# Designing a minibinder against a TPA1/OFD1 domain protein

The target is the prolyl 3,4-dihydroxylase TPA1/OFD1 N-terminal domain-containing protein from Mitsuaria sp. TWR114.

Target sequence: MRWMADDAFLSRMRELSGDPEINGVFAQATMYSRGNFLTTHDDHVDREDRRIAYVINLTPRWRPDWGGMLHFTAEDGSVLDTFFPHFNSMSLFTVPQRHFVSYVPPFAMAERQAITGWLIAA

Starting binder: MTDEEKIERAERILRELYGDEIRIEITLLPDPDPNRVRFRIRIFFPPDPDHPDGKLIRAAKRLLRQQGVDPNGPWPRPGDPSSSPDDFP

Predicted structure:
């Protein structure tokens, strides 16, 4: 199984997206606990060439009423799509796309853990 | 390429990378460049009976270590006063 730091993997991602400039990967670990959230943004920043965002979900048995879900929105604020953080799944989405992560309420009984980051053009 | 051709190619690429037992959901977005593919994709991996964490999670932890990131923490928490939304996907 080929993985995200492998040049062969990046070659397939260039083919998948039609973006010939993808040549690197950035990774971090993130955790959404009670009270955490992420307000609307699109991953574009002037100082980095982020091309594809990824989320690898690590939390077993998440529940939808615990929030922590990835919501993609139109410019008018309507929700276009929602990604539930299924254990042992990976989300990939091209940059830019407007999205937010919903608030994790005080009654959530777990923490949403993920390995996340971007495929980049450096 | 047509949208149908883009989806077929994406599924082929992902199955070559991850095998035939994955389940794939693809949403395409409009793009004026016919050579670009804009998407949202979800990939659901089968259980690994030999490894409770599964192959995906183990590979992701290896990536963290290769990037110099401690997989044991501290893990940044979005919405903390010292963090920016731009620091997370």
């Amino acid at each position: 199984m080929r993985w995200m730091a492998d040049d062969a993997f990046l070659s397939r991602m260039r083919e998948l997206s039609g973006d010939p400039e993808i040549n690197g990967v950035f990774a971090q670990a993130t955790m959404y606990s009670r009270g955490n959230f992420l307000t609307t943004h699109d991953d574009h920043v002037d100082r980095e060439d982020r091309r594809i965002a990824y989320v690898i979900n690590l939390t077993p048995r998440w529940r939808p009423d615990w929030g922590g879900m990835l919501h993609f929105t139109a410019e008018d604020g309507s929700v276009l799509d929602t990604f539930f953080p299924h254990f042992n799944s990976m989300s990939l989405f091209t940059v830019p796309q407007r999205h937010f992560v919903s608030y994790v309420p005080p009654f959530a009984m777990a923490e949403r853990q993920a390995i996340t980051g971007w495929l980049i053009a450096a | 390429m047509t949208d149908e051709e883009k989806i077929e190619r994406a599924e082929r690429i992902l199955r070559e990378l991850y095998g035939d037992e994955i389940r794939i959901e693809i949403t395409l977005l409009p793009d004026p460049d016919p050579n670009r593919v804009r998407f949202r994709i979800r990939i659901f991996f089968p259980p690994d009976p030999d490894h409770p964490d599964g192959k995906l999670i183990r590979a992701a932890k290896r990536l963290l270590r290769q990037q110099g990131v401690d997989p044991n923490g501290p893990w940044p928490r979005p919405g903390d006063p010292s963090s920016s939304p731009d620091d997370f996907p």

Every structure and outcome here is computed, and none is measured in an assay.

## I43W/A60F

The binder's Ile43, in a strand, makes a backbone hydrogen bond with target Met90, and its Ala60, in the second helix, rests against target Ile56 and Ile115. True or false: relative to the starting design, I43W/A60F is predicted to favor binding.

False; predicted binding is about the same. Trp43 keeps the bond and adds contact with target Met90 and Leu92, while Phe60 trades Ile115 for Phe9 and Tyr54. Neighboring contacts are lost, perhaps offsetting the added hydrophobic surface.

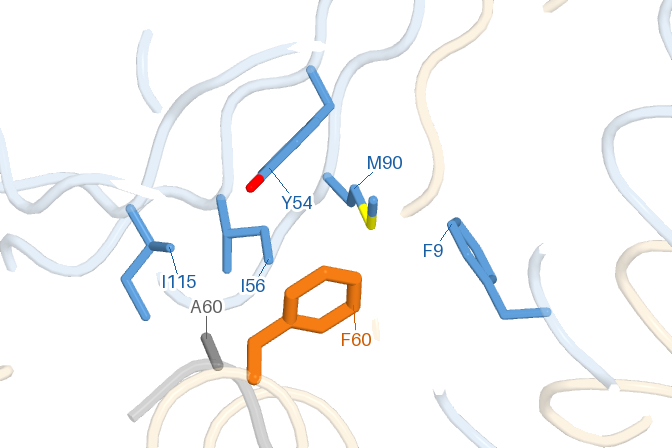
A60F, with the old side chain gray, the new one orange, and target Phe9, Tyr54, Ile56, Met90 and Ile115 blue. In every panel, a dashed line is a polar contact in that particular model; a bond that most other predictions lack is treated as absent in the text.

## L14K/Q67M

Leu14, in the binder's first helix, grazes target Leu16. Gln67, in the second, hydrogen-bonds to the backbone of target Val25 and lies against Phe26 and Ala27. Would L14K/Q67M be expected to raise or lower binding?

Neither, most likely. Lys14 finds no lasting partner, and Met67 gives up the hydrogen bond to lie against target Ala27 and Gln28. Neither original side chain appears essential.

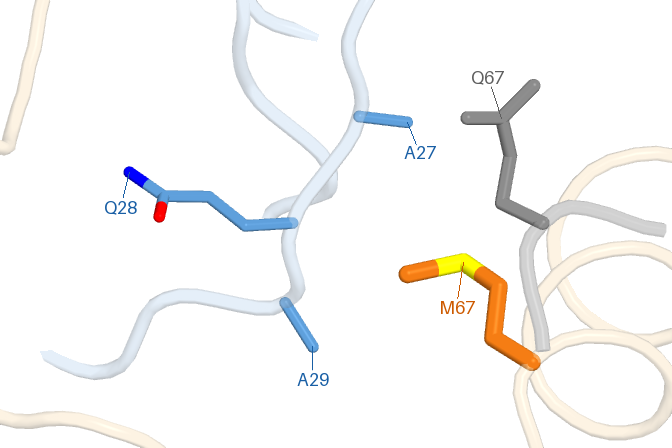
Q67M near target Ala27, Gln28 and Ala29, with the old binder overlaid on the new pose.

## F45L/R77L

The binder's strand residue Phe45 contacts target Met1, Trp3, Asn88 and Met90, and its loop residue Arg77 touches target Met31. Is F45L/R77L predicted to be a poorer binder than the starting design?

No, an equivalent one. Leu45 loses the ring's packing but retains a backbone bond to target Asn88, and Leu77 still meets Met31. The backbone may matter more than the ring at position 45.

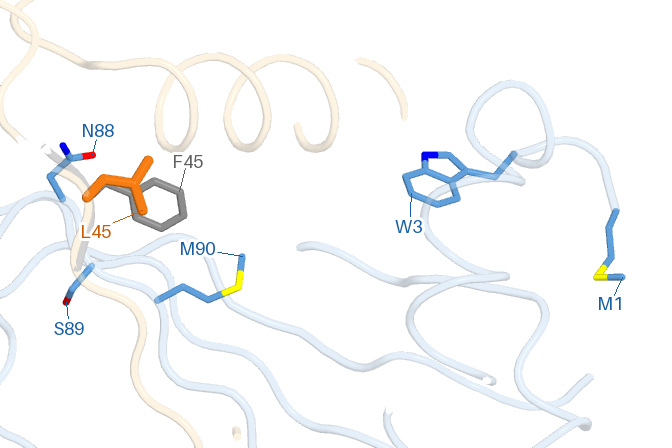
F45L beside target Met1, Trp3, Asn88, Ser89 and Met90.

## P76R

Pro76, in the binder's long C-terminal loop, forms a backbone hydrogen bond with target Met31. True or false: P76R would favor binding in the prediction.

True, and this variant becomes the best design so far. Arg76 keeps that bond, adds a backbone bond to target Ala29, and hydrogen-bonds to Gln28. Proline has no backbone NH to donate, so replacing it probably lets the loop pair more fully with this target strand.

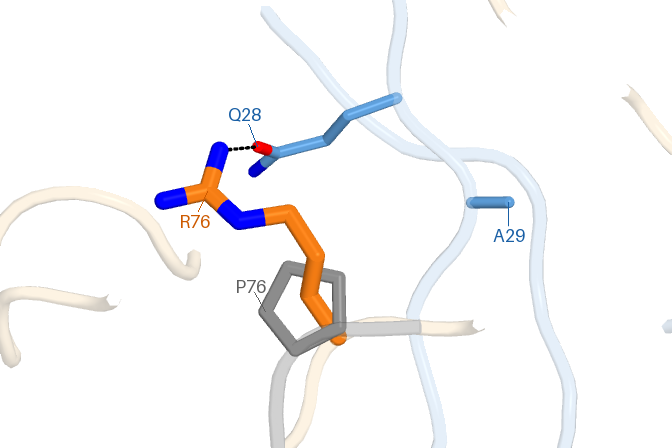
P76R beside target Gln28 and Ala29.

## G54E

Gly54, in the loop before the binder's second helix, only brushes target Asn88. Relative to the best design so far, which now carries P76R, would G54E be expected to raise or lower binding?

It would likely leave binding unchanged. Glu54 lies against target Phe87 and Asn88, but binder Ile57 loses its contact with Asn88, so one contact may simply replace another.

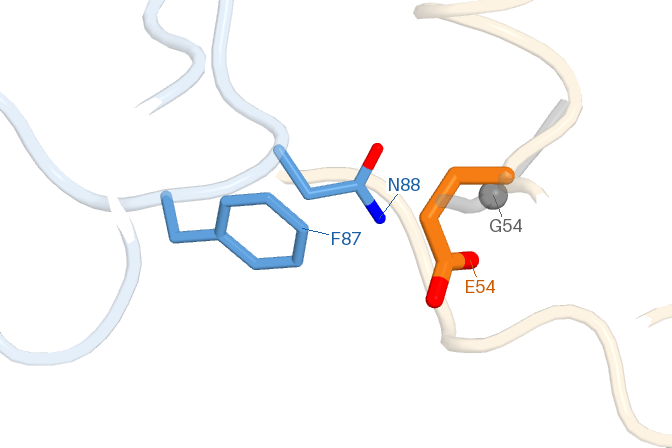
G54E beside target Phe87 and Asn88.

## A10L

Ala10, in the binder's first helix, is just within reach of target Leu16. Is A10L modelled as a poorer binder than the best design so far?

No, it is modelled as equivalent. Leu10 settles against target Leu16 while binder Ile41 loses contact with it. That leucine may already be well covered.

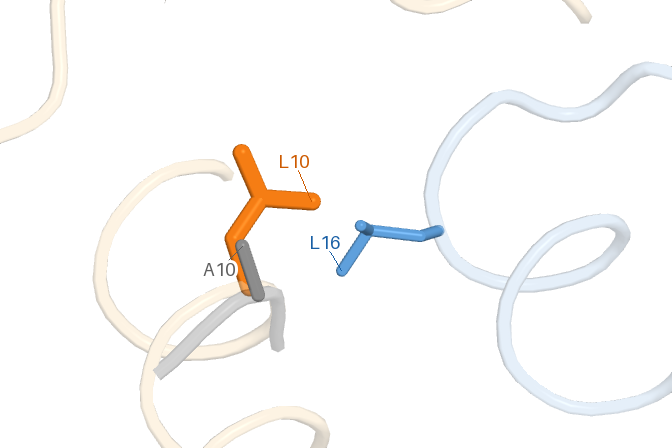
A10L beside target Leu16.

## I13L/P52M

The binder's helical Ile13 sits against target Arg12, Glu15 and Leu16, and its loop residue Pro52 skims target Phe87. True or false: I13L/P52M is predicted to favor binding.

False; predicted binding is essentially unaffected. Leu13 meets the same partners, as suits a similar hydrophobic side chain, and Met52 remains at the fringe.

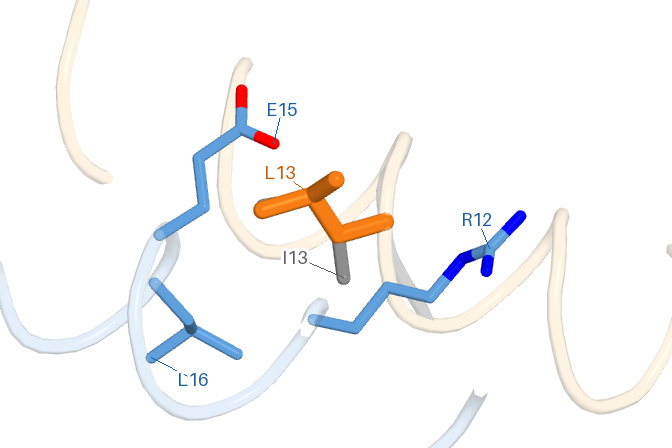
I13L beside target Arg12, Glu15 and Leu16.

## W75T/D87I

In the binder's C-terminal loop, Trp75 spans target Ala29, Thr30, Met31, Leu58, Gln113 and Ala114, and Asp87 hydrogen-bonds through its backbone to target Gln28. Would W75T/D87I be expected to raise or lower binding?

Lower it, most likely, so the variant is set aside. Thr75 no longer reaches target Leu58, Gln113 or Ala114, and Ile87 exchanges the hydrogen bond for contact with Leu38. Losing the broad indole ring is a plausible cause, but the two mutations are not tested separately.

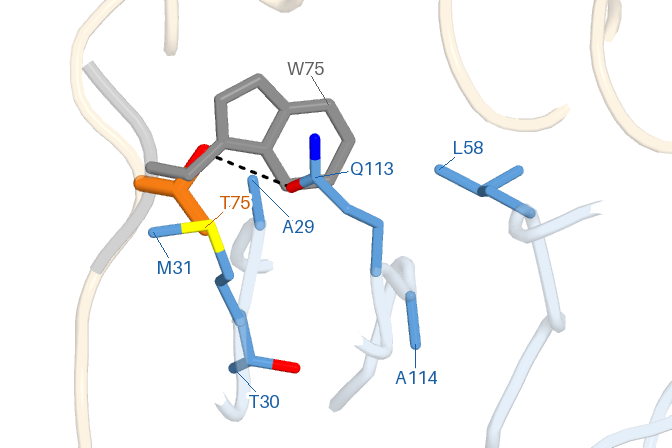
W75T among target Ala29, Thr30, Met31, Leu58, Gln113 and Ala114.

## Q67N

In the best design so far, the binder's Gln67 hydrogen-bonds to the backbones of target Val25 and Ala27 and lies against Phe26 and Ala27. Is Q67N predicted to be a poorer binder?

No, it comes out about equal. Asparagine, one carbon shorter, loses the bonds and only grazes those residues, suggesting that the bonds contribute little overall.

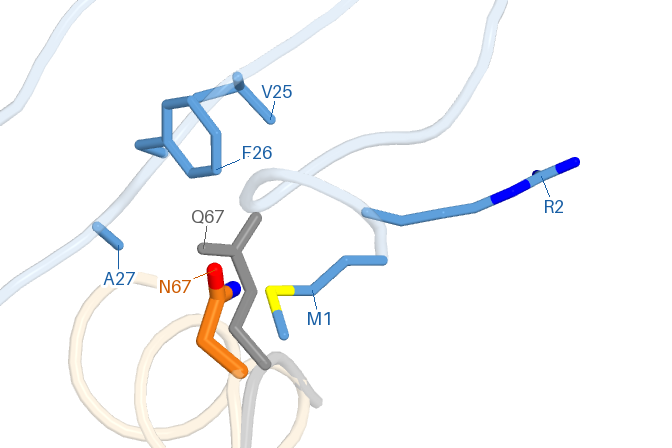
Q67N with target Met1, Arg2, Val25, Phe26 and Ala27.

## Q67V

Valine removes the amide with which the binder's Gln67 bonds to target Val25 and Ala27. True or false: Q67V would favor binding in the model.

False; modelled binding holds steady. Val67 makes only slight contact with target Ala27. With methionine, asparagine and valine all tolerated, this position seems undemanding.

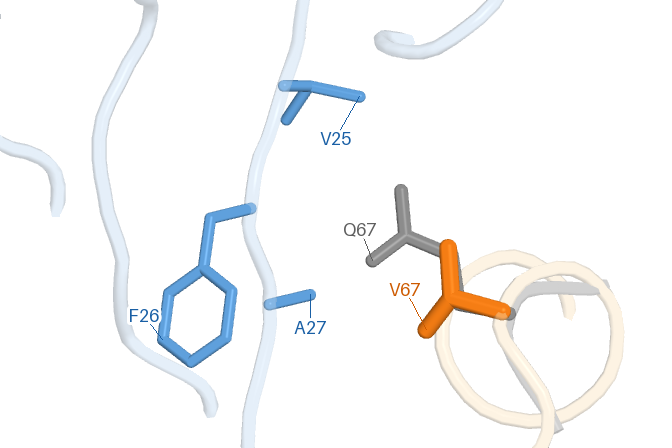
Q67V near target Val25, Phe26 and Ala27.

## R76I

The binder's Arg76 hydrogen-bonds to target Gln28 and pairs its backbone with Ala29 and Met31. Would R76I be expected to raise or lower binding?

Probably neither, and arginine stays. Ile76 loses the bond to target Gln28 but preserves both backbone bonds. This suggests that the predicted gain from P76R comes from replacing proline and does not require a positive charge.

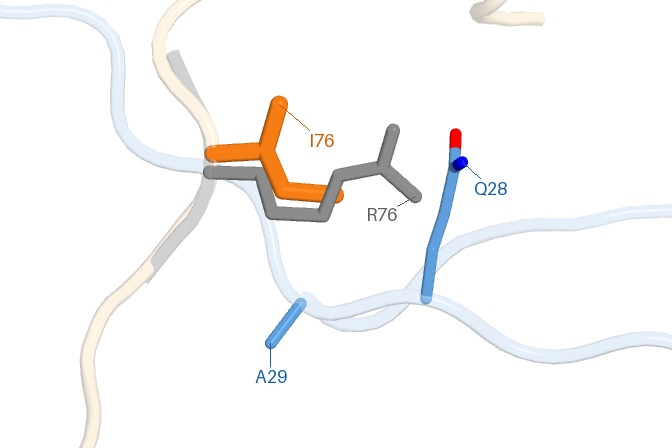
R76I beside target Gln28 and Ala29.

## R62E

Arg62, in the binder's second helix, has no consistent contact with the target. Is the charge-reversed R62E variant a poorer predicted binder than the best design so far?

No, the two are comparable. Glu62 only brushes target Met1, so its charge probably has little to act on.

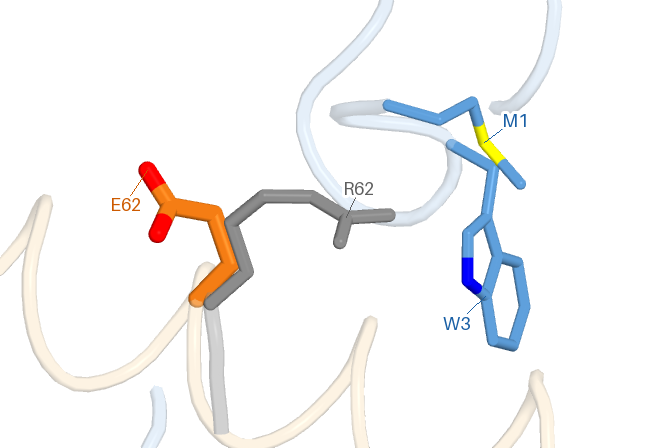
R62E near target Met1 and Trp3.

## I43R/P78D

The binder's Ile43 pairs its backbone with target Met90. Its loop residue Pro78 rests against target Tyr32 and Asn36, with a backbone hydrogen bond to the latter. True or false: I43R/P78D is predicted to favor binding.

False; it is predicted to disfavor binding strongly and is dropped. Arg43 keeps its backbone bond and leans on target Met90. Asp78 leaves Asn36, hydrogen-bonds to Thr30 and Met31, and still touches Tyr32. Putting charges against largely nonpolar surfaces may cost more than the new bonds repay, though either mutation could be responsible.

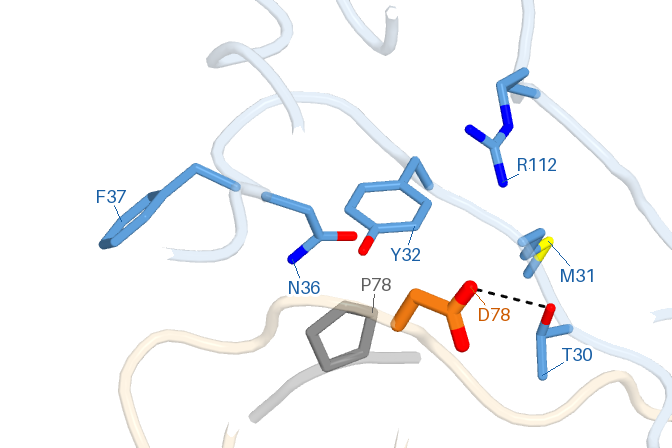
P78D with target Thr30, Met31, Tyr32, Asn36, Phe37 and Arg112.

## P46L

Pro46, just past the binder's pairing strand, makes a backbone hydrogen bond to target Asn88. Would P46L be expected to raise or lower binding?

Neither; it would likely stay level. Leu46 has no lasting target contact, so this bond seems dispensable, perhaps because binder Phe45 also holds Asn88.

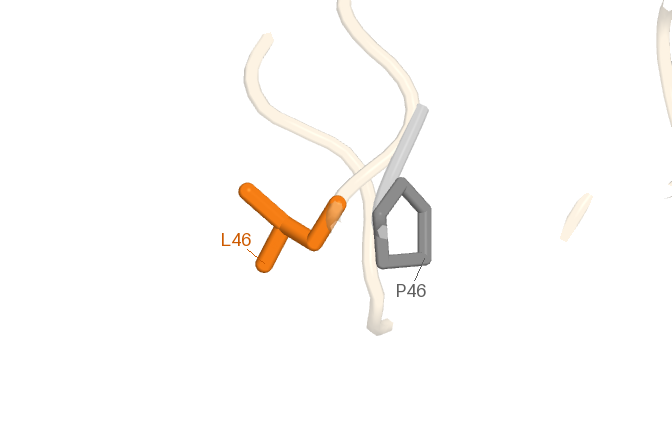
P46L, with no target residue near enough to be drawn.

## K55A

Lys55, at the start of the binder's second helix, has no stable target partner in the best design so far. Is K55A computed to be a poorer binder?

No, an equivalent one. Ala55 touches target Met1, apparently too minor a contact to matter.

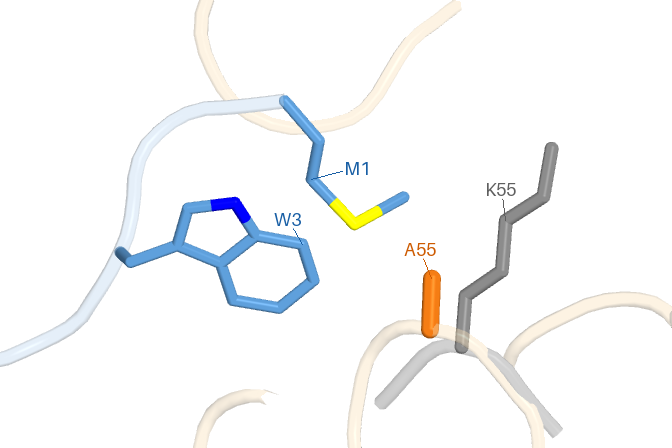
K55A near target Met1 and Trp3.

## D53E/G54E

In the loop before the binder's second helix, Asp53 lightly touches target Phe87 and Asn88, and Gly54 grazes Asn88. True or false: D53E/G54E would favor binding in the prediction.

True, and this variant is now the best design so far. Glu54 lies against target Phe87 and Asn88, while Glu53 has no regular partner. G54E alone makes those same contacts without a predicted gain, so they do not explain the result. D53E appears to be needed, but whether it would suffice alone is untested.

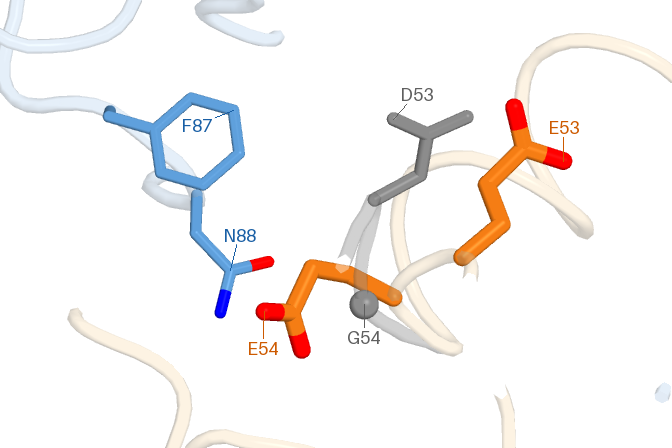
D53E/G54E near target Phe87 and Asn88.

## L63R

Leu63, in the binder's second helix, nestles among target Met4, Ala5, Val25 and Ala27. Relative to the best design so far, would L63R be expected to raise or lower binding?

Lower it, and by a large margin, so leucine stays. Arg63 loses that packing and only skims target Trp3 and Met4. The hydrophobic patch probably offers nothing to compensate a buried charge.

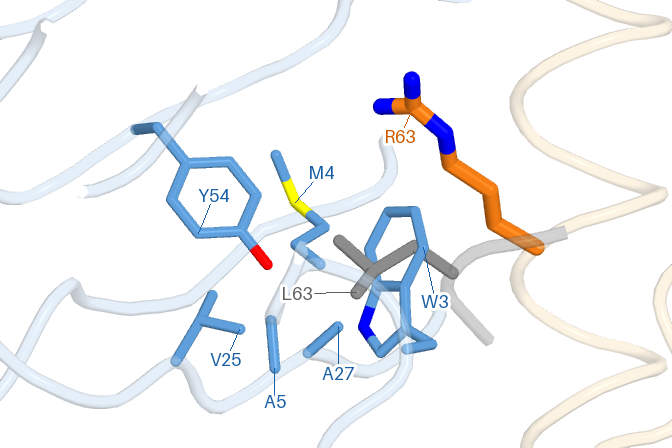
L63R with target Trp3, Met4, Ala5, Val25, Ala27 and Tyr54.

## What the target wants from a binder

The best design overall carries D53E/G54E/P76R. It is predicted to bind far better than the starting design, with a confidently modelled interface.

Final binder: MTDEEKIERAERILRELYGDEIRIEITLLPDPDPNRVRFRIRIFFPPDPDHPEEKLIRAAKRLLRQQGVDPNGPWRRPGDPSSSPDDFP

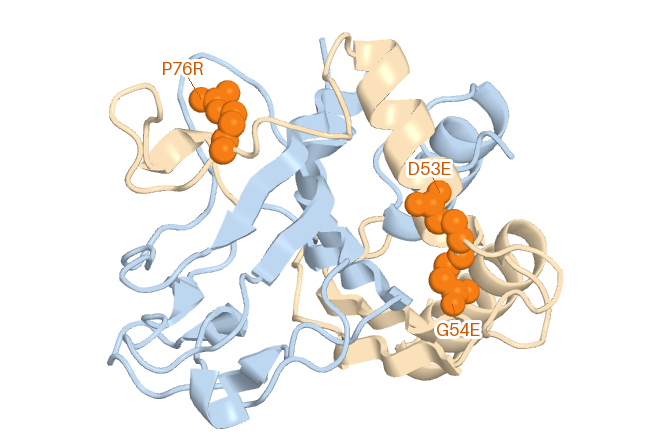
The final complex, with the target pale blue, the binder pale orange and the mutated side chains as orange spheres.

The predictions favor backbone pairing along two stretches of the target. Binder residues 39 to 45 run beside target Thr94, Leu92, Met90 and Asn88, and binder residue 76 pairs with target Ala29 and Met31. Position 76 seems to need a free backbone NH, which either arginine or isoleucine supplies.

They also favor hydrophobic side chains on the target's nonpolar patches. The clearest case is binder Leu63, against target Met4, Ala5, Val25 and Ala27. The paired mutations suggest, less firmly, keeping the large ring of Trp75 and nonpolar residues at 43 and 78. Glutamates at 53 and 54 are favored together, for reasons the contacts leave open.

Other modelled anchors are untested. The binder's Phe39 sits in a hydrophobic cluster that includes target Leu16, Ile52 and Phe93, and its Glu16, Arg36 and Arg40 form salt bridges with target Arg12, Asp19 and Asp81, respectively.

Binder positions 10, 46, 55, 62 and 67 tolerate the substitutions tried, without predicted benefit. The predictions argue against proline at 76, arginine at 63, and the combinations W75T/D87I and I43R/P78D.